Substitutions in a nanobody against ribosomal protein uL23

The target is large ribosomal subunit protein uL23 from Polaromonas sp.

Target sequence: MSAVNSKTKFDEGRLMQVLVAPIVSEKATMIADKTNAVTFKVLQDATKFEIKAAVQLMFKVDVQSVAVLNIKGKTKRFGKSVGRRDNIRKAYVTLKPGQELNLGGESA

Starting nanobody, numbered sequentially along the chain: QVQLQESGGGLVQPGGSLRLSCAASGSTYSPPMMGWYRQPPGKQREWVATITYNLNPHYADSVKGRFAISRDNAKNTVYLQMNDLKPEDTAVYYCNARDSEGESWGQGTQVTVSS

Predicted starting complex, target first:
Amino acid sequence: MSAVNSKTKFDEGRLMQVLVAPIVSEKATMIADKTNAVTFKVLQDATKFEIKAAVQLMFKVDVQSVAVLNIKGKTKRFGKSVGRRDNIRKAYVTLKPGQELNLGGESA
Amino acid sequence: QVQLQESGGGLVQPGGSLRLSCAASGSTYSPPMMGWYRQPPGKQREWVATITYNLNPHYADSVKGRFAISRDNAKNTVYLQMNDLKPEDTAVYYCNARDSEGESWGQGTQVTVSS
């Protein structure tokens, strides 16, 4: 019953992959403290709606807004192949007041 | 990059139970997202269950009420308790982890449900 709040049908398998990795950096930590926003690396073709749905589904939180940023990757050569250093798509996911999520990271 | 090692697969009769484990090594922290996927014979890999660092479990509809995912953040280990197993649960089960370095997969453990 966890999908009761969805107004748009998303493939749940797709949503489980949209959030490629959390970003745990000094800047991301400062953003979280300041604005109640968490940062994720997401799929290049992920929409704001998919990202919002994925975060709400996976972490059972209410999302206020999603902002996305595309960071151009540089082309690199690795021996005989041209490396496709793909663009990085970041999502800044602002949670509604009183919502919080812990992305982990520092455990024994 | 984190290394994932699954265990607990095997042969079981319909209605039986198995508990899968997946230990993450080569890392000093628990991945924020861990889960299980499965690949049935001749089919594409499909999502089974995911659990976040803050212990929020999520399940595919086909396994809700029968499977339970849990994790021990101190041991960097995720578990999948599989109850009321059915022949259609037969698959190679893969552990998945996602952290700031990306996505990692285990080598898989075979689960076979057959009389």

All structures and binding outcomes here are computed predictions, and none has been measured.

Problem 1. The starting nanobody is the first parent sequence, the best design so far. What does Tyr59Phe/Arg98Trp do to it?

Solution. Predicted affinity falls. In the parent sequence, Tyr59 in CDR2 only grazes target Glu12, while Arg98 in CDR3 hydrogen-bonds to the target backbone at Met16 and Leu19. The variant cannot be placed reliably, so blaming the loss of those bonds is an inference.

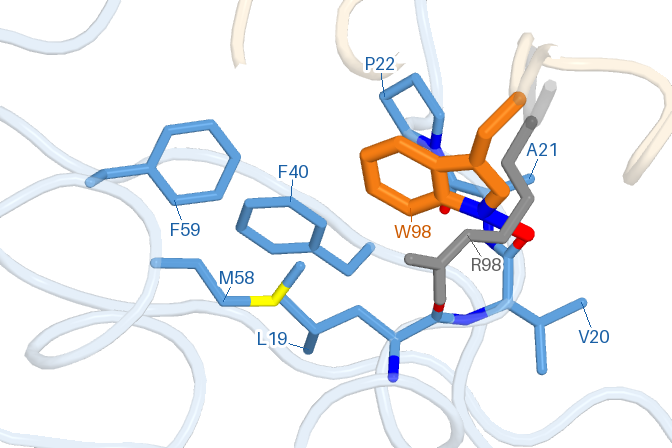
Arg98Trp is shown with the old side chain gray, the new one orange, and target residues including Leu19, Val20 and Phe40 blue. Only one of the repeated predictions is pictured each time, with dashes for its possible hydrogen bonds; the text counts only contacts that most of the models share.

Problem 2. How does Met33Phe/Asn54Thr fare?

Solution. It ranks lower and is dropped. Met33 in CDR1 rests against target Met58 and Phe59, a hydrophobic patch on a helix, and Asn54 in CDR2 skims target Phe59 and Asn102. Without a dependable model of the variant, either substitution could be responsible.

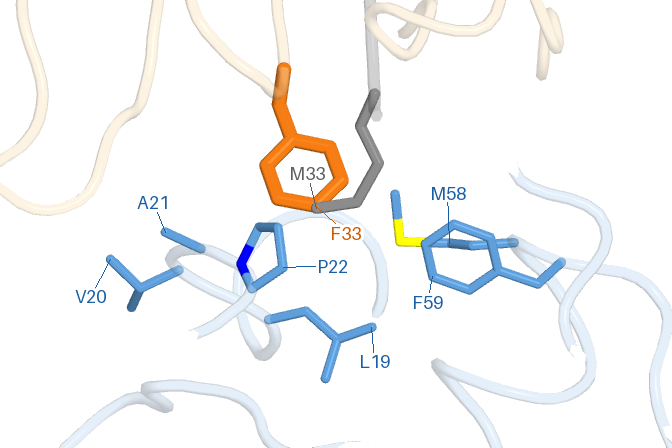
Met33Phe is shown with target Leu19, Met58 and Phe59.

Problem 3. What follows from Asp99Ser in CDR3?

Solution. Predicted affinity rises, and this becomes the parent sequence. Both side chains merely brush target Ala21 and Pro22, so contacts do not explain the gain. Removing a charge beside these nonpolar strand residues may help.

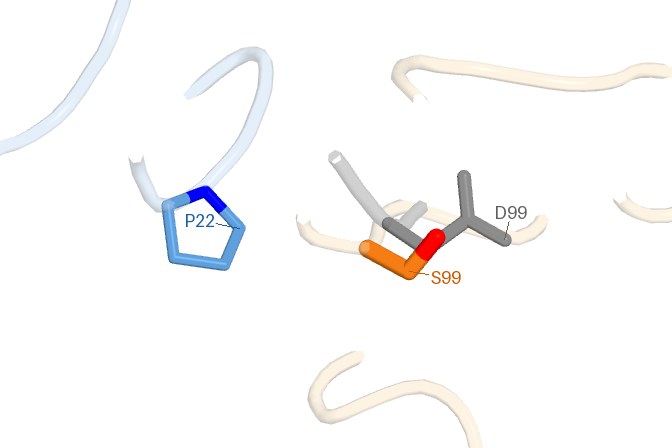
Asp99Ser is shown beside target Pro22.

Problem 4. What does Ser30Gly/Pro32Gly do in CDR1?

Solution. The rank is about the same, so the parent sequence stays. Pro32 lies against target Pro22 and Leu103, whereas each glycine only grazes target Leu103 and Gly104, as Ser30 does. Binder Met33 also loses target Leu19. The proline appears dispensable.

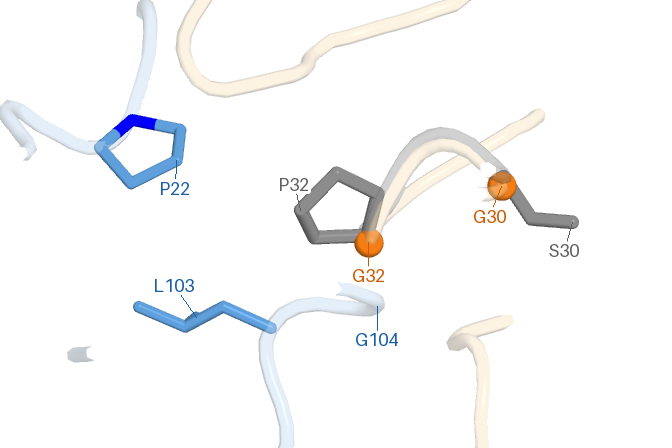
Ser30Gly/Pro32Gly is shown with target Pro22, Leu103 and Gly104.

Problem 5. How does Ser30Pro compare?

Solution. Predicted affinity holds level, and proline is not adopted. Serine's faint contact with target Leu103 and Gly104 gives way to no lasting contact, suggesting that this position contributes little in this parent sequence.

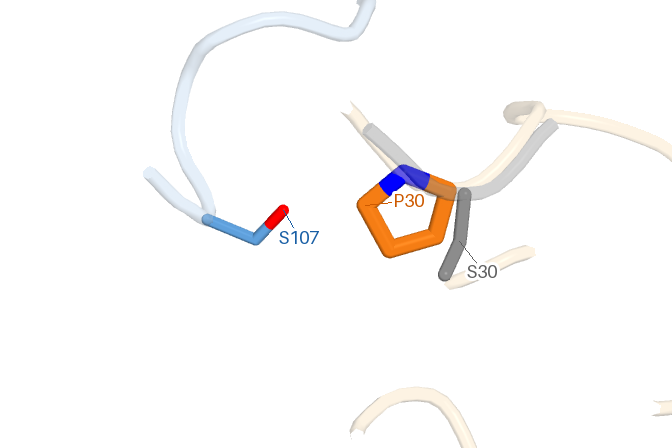
Ser30Pro is shown with target Ser107.

Problem 6. What is the effect of Ser30Arg/Ser99Gly?

Solution. The pair is predicted to destabilize the complex and is dropped. Yet Arg30 gains a backbone hydrogen bond with target Gly105 and leans on target Ser107, while binder Thr28 bonds to target Glu106. Gly99 still skims target Ala21 and Pro22. These contacts leave the decline unexplained, though glycine may loosen CDR3.

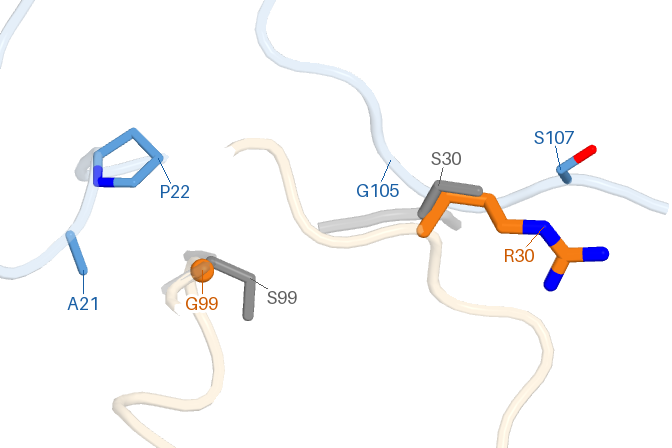
Ser30Arg/Ser99Gly is shown with target Ala21, Pro22, Gly105 and Ser107.

Problem 7. What about Ser30Val/Ser99Thr?

Solution. It ranks alongside the parent sequence, which stays. Both positions remain marginal to the interface. Elsewhere, binder Tyr53 trades target Gly104 for Phe59 and Asn102, binder Asn56 bonds to the backbone of target Phe59, and binder Tyr37 loses target Gln17. These shifts may cancel.

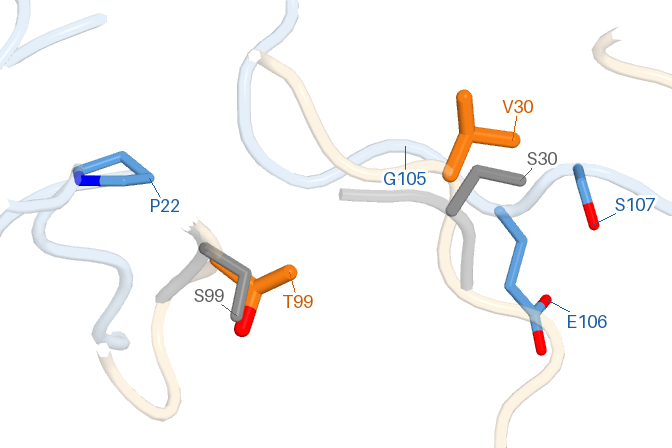
Ser30Val/Ser99Thr is shown with target Pro22, Gly105 and Ser107.

Problem 8. How does Asn56Met/Ser99Thr fare?

Solution. It is a poorer predicted binder and is set aside. Asn56 in CDR2 lies against target Lys60, but the variant's placement is uncertain. Since Ser99Thr is tolerated in the previous round, losing the polar asparagine is the likelier cause.

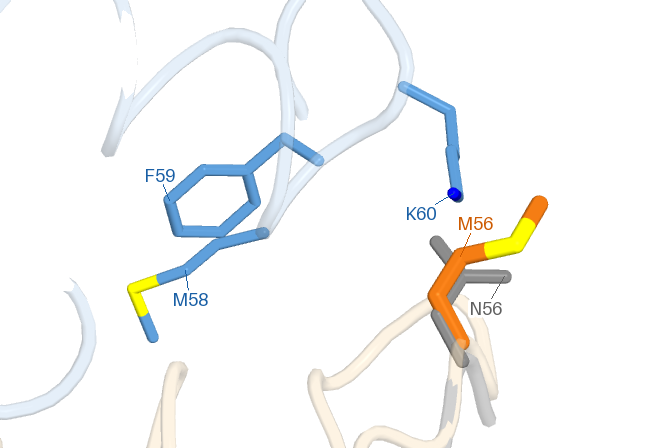
Asn56Met is shown with target Met58, Phe59 and Lys60.

Problem 9. What does Thr52Tyr/Ser100Val do?

Solution. Predicted affinity falls sharply, so neither is kept. Thr52 in CDR2 sits against target Met58 and Phe59, and Ser100 in CDR3 against target Val24. No trustworthy arrangement emerges for the variant, but tyrosine may be too bulky for threonine's space, and valine may also cost something.

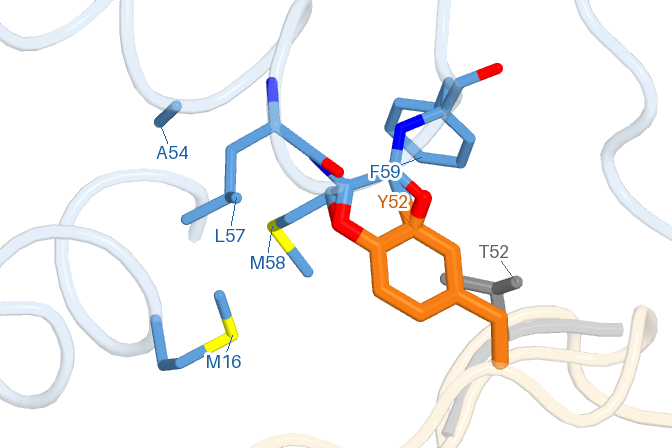
Thr52Tyr is shown with target Met16, Leu57, Met58 and Phe59.

Problem 10. What comes of Met33Ile/Tyr53Asn?

Solution. The pair is predicted to stabilize the complex and is carried forward. Ile33 keeps methionine's contact with target Met58 and Phe59 but gives up Leu19. In CDR2, tyrosine's packing against target Asn102 and Gly104 is replaced by a hydrogen bond from Asn53 to the Asn102 backbone. Either the compact hydrophobe or the new bond could account for the gain.

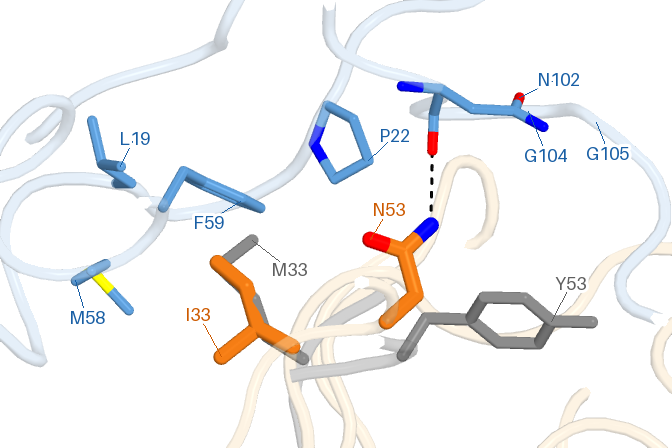
Met33Ile/Tyr53Asn is shown with target Met58, Phe59, Asn102 and Gly104.

Problem 11. How does Asn54Tyr compare?

Solution. Predicted affinity is essentially unchanged, and Asn54 stays. Its hydrogen bond to the backbone of target Phe59 is exchanged for one to target Asn102, with packing against neighboring Leu101. Binder Asn56 also gains a bond to the backbone of target Met58. The new contacts seem to compensate for the old.

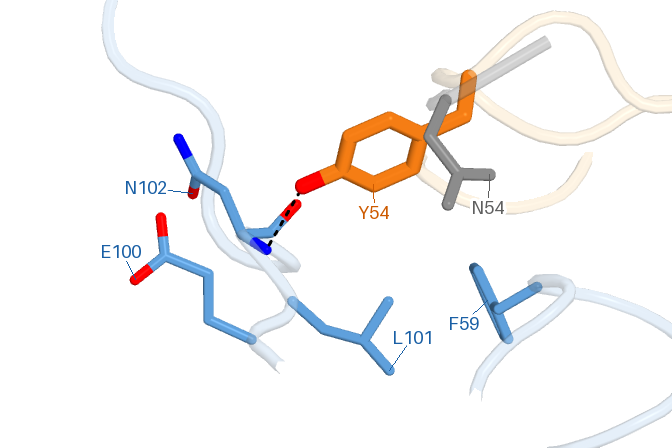
Asn54Tyr is shown with target Phe59, Leu101 and Asn102.

Problem 12. What does Tyr29Glu/Ile33Trp do in CDR1?

Solution. The variant ranks lower and is dropped. Trp33 keeps target Met58 and Phe59 and adds Leu19, Ala21, Pro22 and Phe40, but binder Arg98 loses its bond to target Met16. Position 29 shifts from target Gly105 to Gly104. The large ring may disturb the arginine, although losing Tyr29 could also matter.

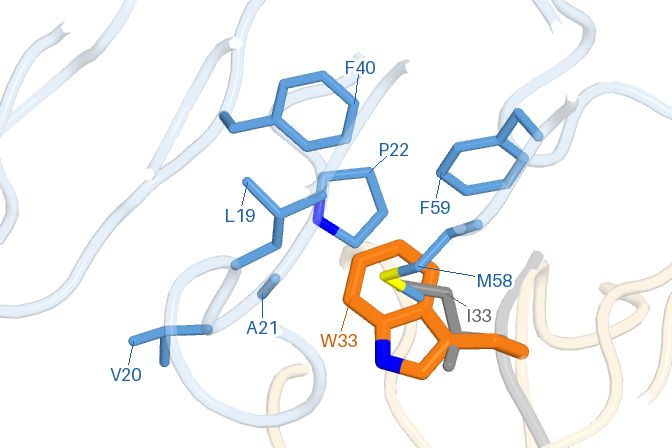
Ile33Trp is shown with target Leu19, Pro22, Phe40, Met58 and Phe59.

Problem 13. What is the effect of Pro32Val/Ser100Gly?

Solution. This is a better predicted binder and becomes the parent sequence. Val32 retains target Pro22 and Leu103 and adds Phe59, plausibly extending the hydrophobic cluster. Gly100 eases off target Val24, which binder Tyr29 now meets. Binder Thr28 engages target Glu106 and Ser107, while binder His58 loses a bond to target Met58. Neither substitution can be credited alone.

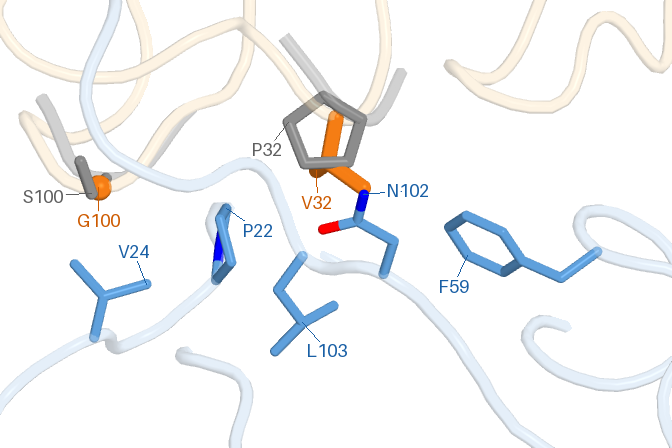
Pro32Val/Ser100Gly is shown with target Pro22, Val24, Phe59 and Leu103.

Problem 14. How does Ile33Leu fare?

Solution. Predicted affinity falls, so isoleucine stays. Both isomers contact target Met58 and Phe59. However, binder Ser30 loses its hydrogen bond to target Ser107, and binder His58 switches its bond from target Leu57 to Met58. Isoleucine's branching near the backbone may seat the loops better.

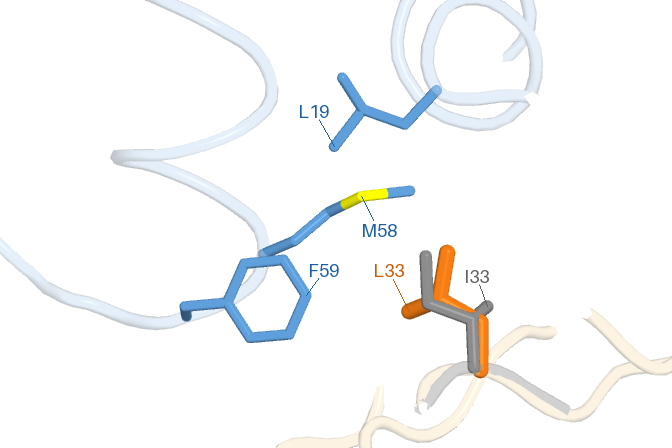
Ile33Leu is shown with target Leu19, Met58 and Phe59.

Problem 15. What follows from Asn53Glu/His58Phe in CDR2?

Solution. The design ranks higher, and both are carried forward. Glu53 lies against target Leu103 and bonds to the target backbone at Gly104 instead of Asn102. Phe58 gives up histidine's hydrogen bond but still covers target Met16, Leu57 and Met58, a greasy surface that should suit a nonpolar ring. Binder Asn56 loses its bond to target Phe59, and binder Asp61 no longer sits near the like charge of target Glu12. Each substitution's share is unresolved.

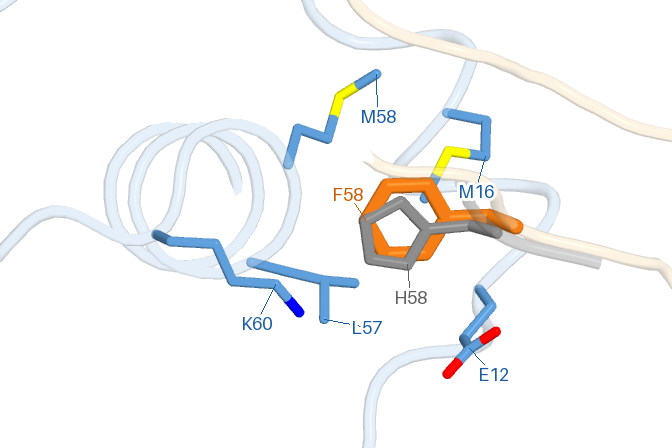
His58Phe is shown with target Glu12, Met16, Leu57 and Met58.

Problem 16. What does Ser30Thr/Asn56Pro do?

Solution. It is predicted to destabilize the complex greatly and is discarded. Thr30 still bonds to target Ser107 but loses serine's backbone pairing with target Gly105. Proline, unable to donate a hydrogen bond, gives up asparagine's bond to target Met58 and its contact with Lys60. Binder Glu53 also releases the target loop, and new packing by binder Leu55 apparently cannot compensate.

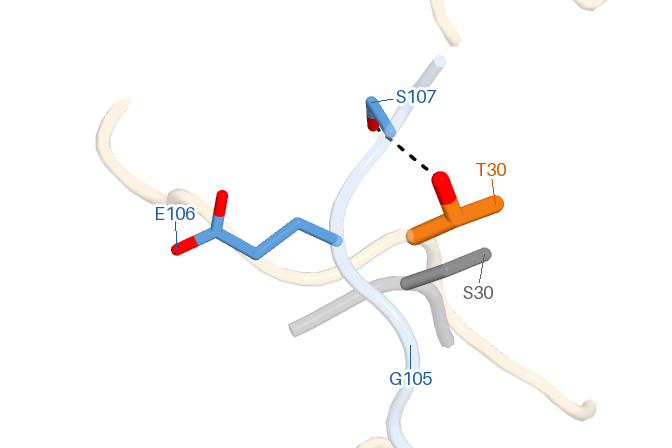
Ser30Thr is shown with target Gly105, Glu106 and Ser107.

Problem 17. How does Asn54Thr/Gly100Asp compare?

Solution. It ranks far lower, and the parent sequence stays. Thr54 lacks asparagine's bond to the backbone of target Phe59, while Asp100 presses a charge against nonpolar target Val24, which glycine scarcely reaches. Binder Thr28 and Glu53 lose packing too. Either substitution could be costly.

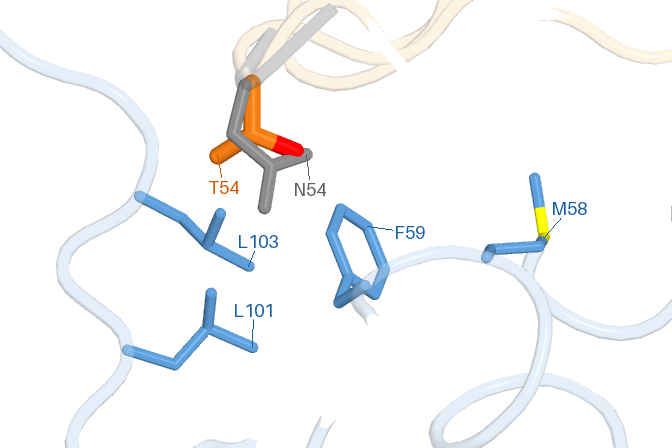
Asn54Thr is shown with target Met58, Phe59, Leu101 and Leu103.

Problem 18. What comes of Arg98Gly/Gly100Glu in CDR3?

Solution. Predicted affinity falls steeply, and neither is kept. Gly98 cannot reproduce arginine's bonds to target Met16 and Leu19 or its packing against Val20. Glu100 settles against target Val24 as binder Tyr29 leaves it, and binder Thr28 and Ser30 loosen their hold on the target's tail. Both the missing arginine and the added acid may contribute.

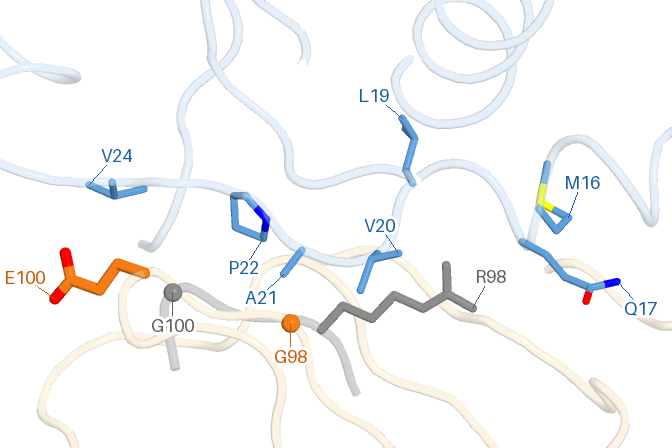
Arg98Gly/Gly100Glu is shown with target Met16, Leu19, Val20 and Val24.

Problem 19. What is the effect of Tyr29Trp/Asn56Leu?

Solution. The result is a much poorer predicted binder and is dropped. Trp29 keeps target Val24 and Glu106 and adds Gly104 and Gly105. Leu56 still meets target Lys60 but loses the hydrogen bond to target Met58. Binder Thr28, Ser30 and Glu53 all shed contacts with the target's tail, and these losses probably outweigh the larger ring's reach.

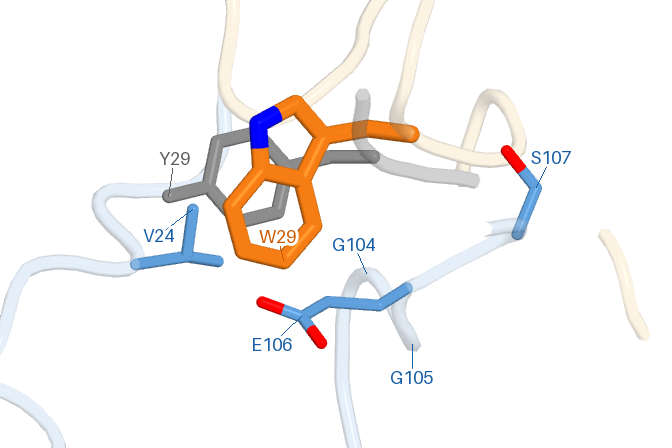
Tyr29Trp is shown with target Val24, Gly104, Gly105 and Glu106.

The best design comes from round 15 and carries Pro32Val/Met33Ile/Tyr53Glu/His58Phe/Asp99Ser/Ser100Gly relative to the start. It ranks far higher than the starting nanobody, and its interface is predicted with confidence.

Final sequence: QVQLQESGGGLVQPGGSLRLSCAASGSTYSPVIMGWYRQPPGKQREWVATITENLNPFYADSVKGRFAISRDNAKNTVYLQMNDLKPEDTAVYYCNARSGEGESWGQGTQVTVSS

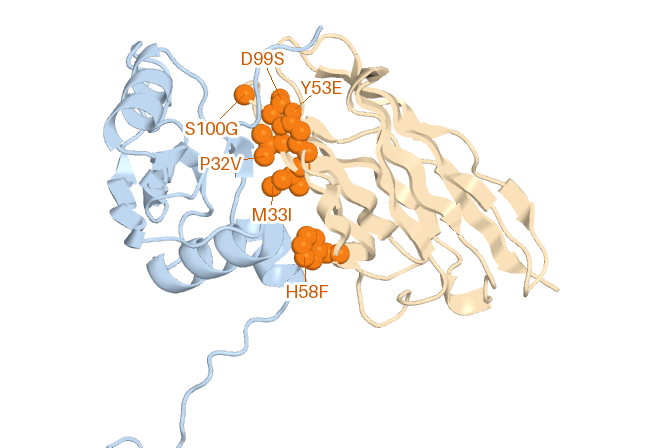
The final complex is shown with the target pale blue, the binder pale orange, and side chains that differ from the start as orange spheres.

Against this target, the predictions favor compact side chains around target Met58 and Phe59, supplied by binder Val32, Ile33 and Thr52, with isoleucine preferred over leucine at 33. Binder Phe58, Trp47 and Thr50 extend that cover over target Met16.

They also favor polar groups that meet the target's backbone: binder Arg98 at target Met16 and Leu19, binder Asn54 and Asn56 at target Phe59 and Met58, and binder Glu53 at target Gly104. The backbones of binder Thr28 and Ser30 hold the target's tail. In CDR3, serine is preferred to aspartate at 99, and glycine at 100 may leave target Val24 free for binder Tyr29.

The predictions disfavor designs with aromatic bulk at binder positions 33 or 52, valine or an acid at 100, threonine at 54, or replacements for Tyr29, Asn56 or Arg98, though these warnings rest on paired substitutions. A close fit that preserves hydrogen bonds to the target backbone appears to matter more than touching more of the surface.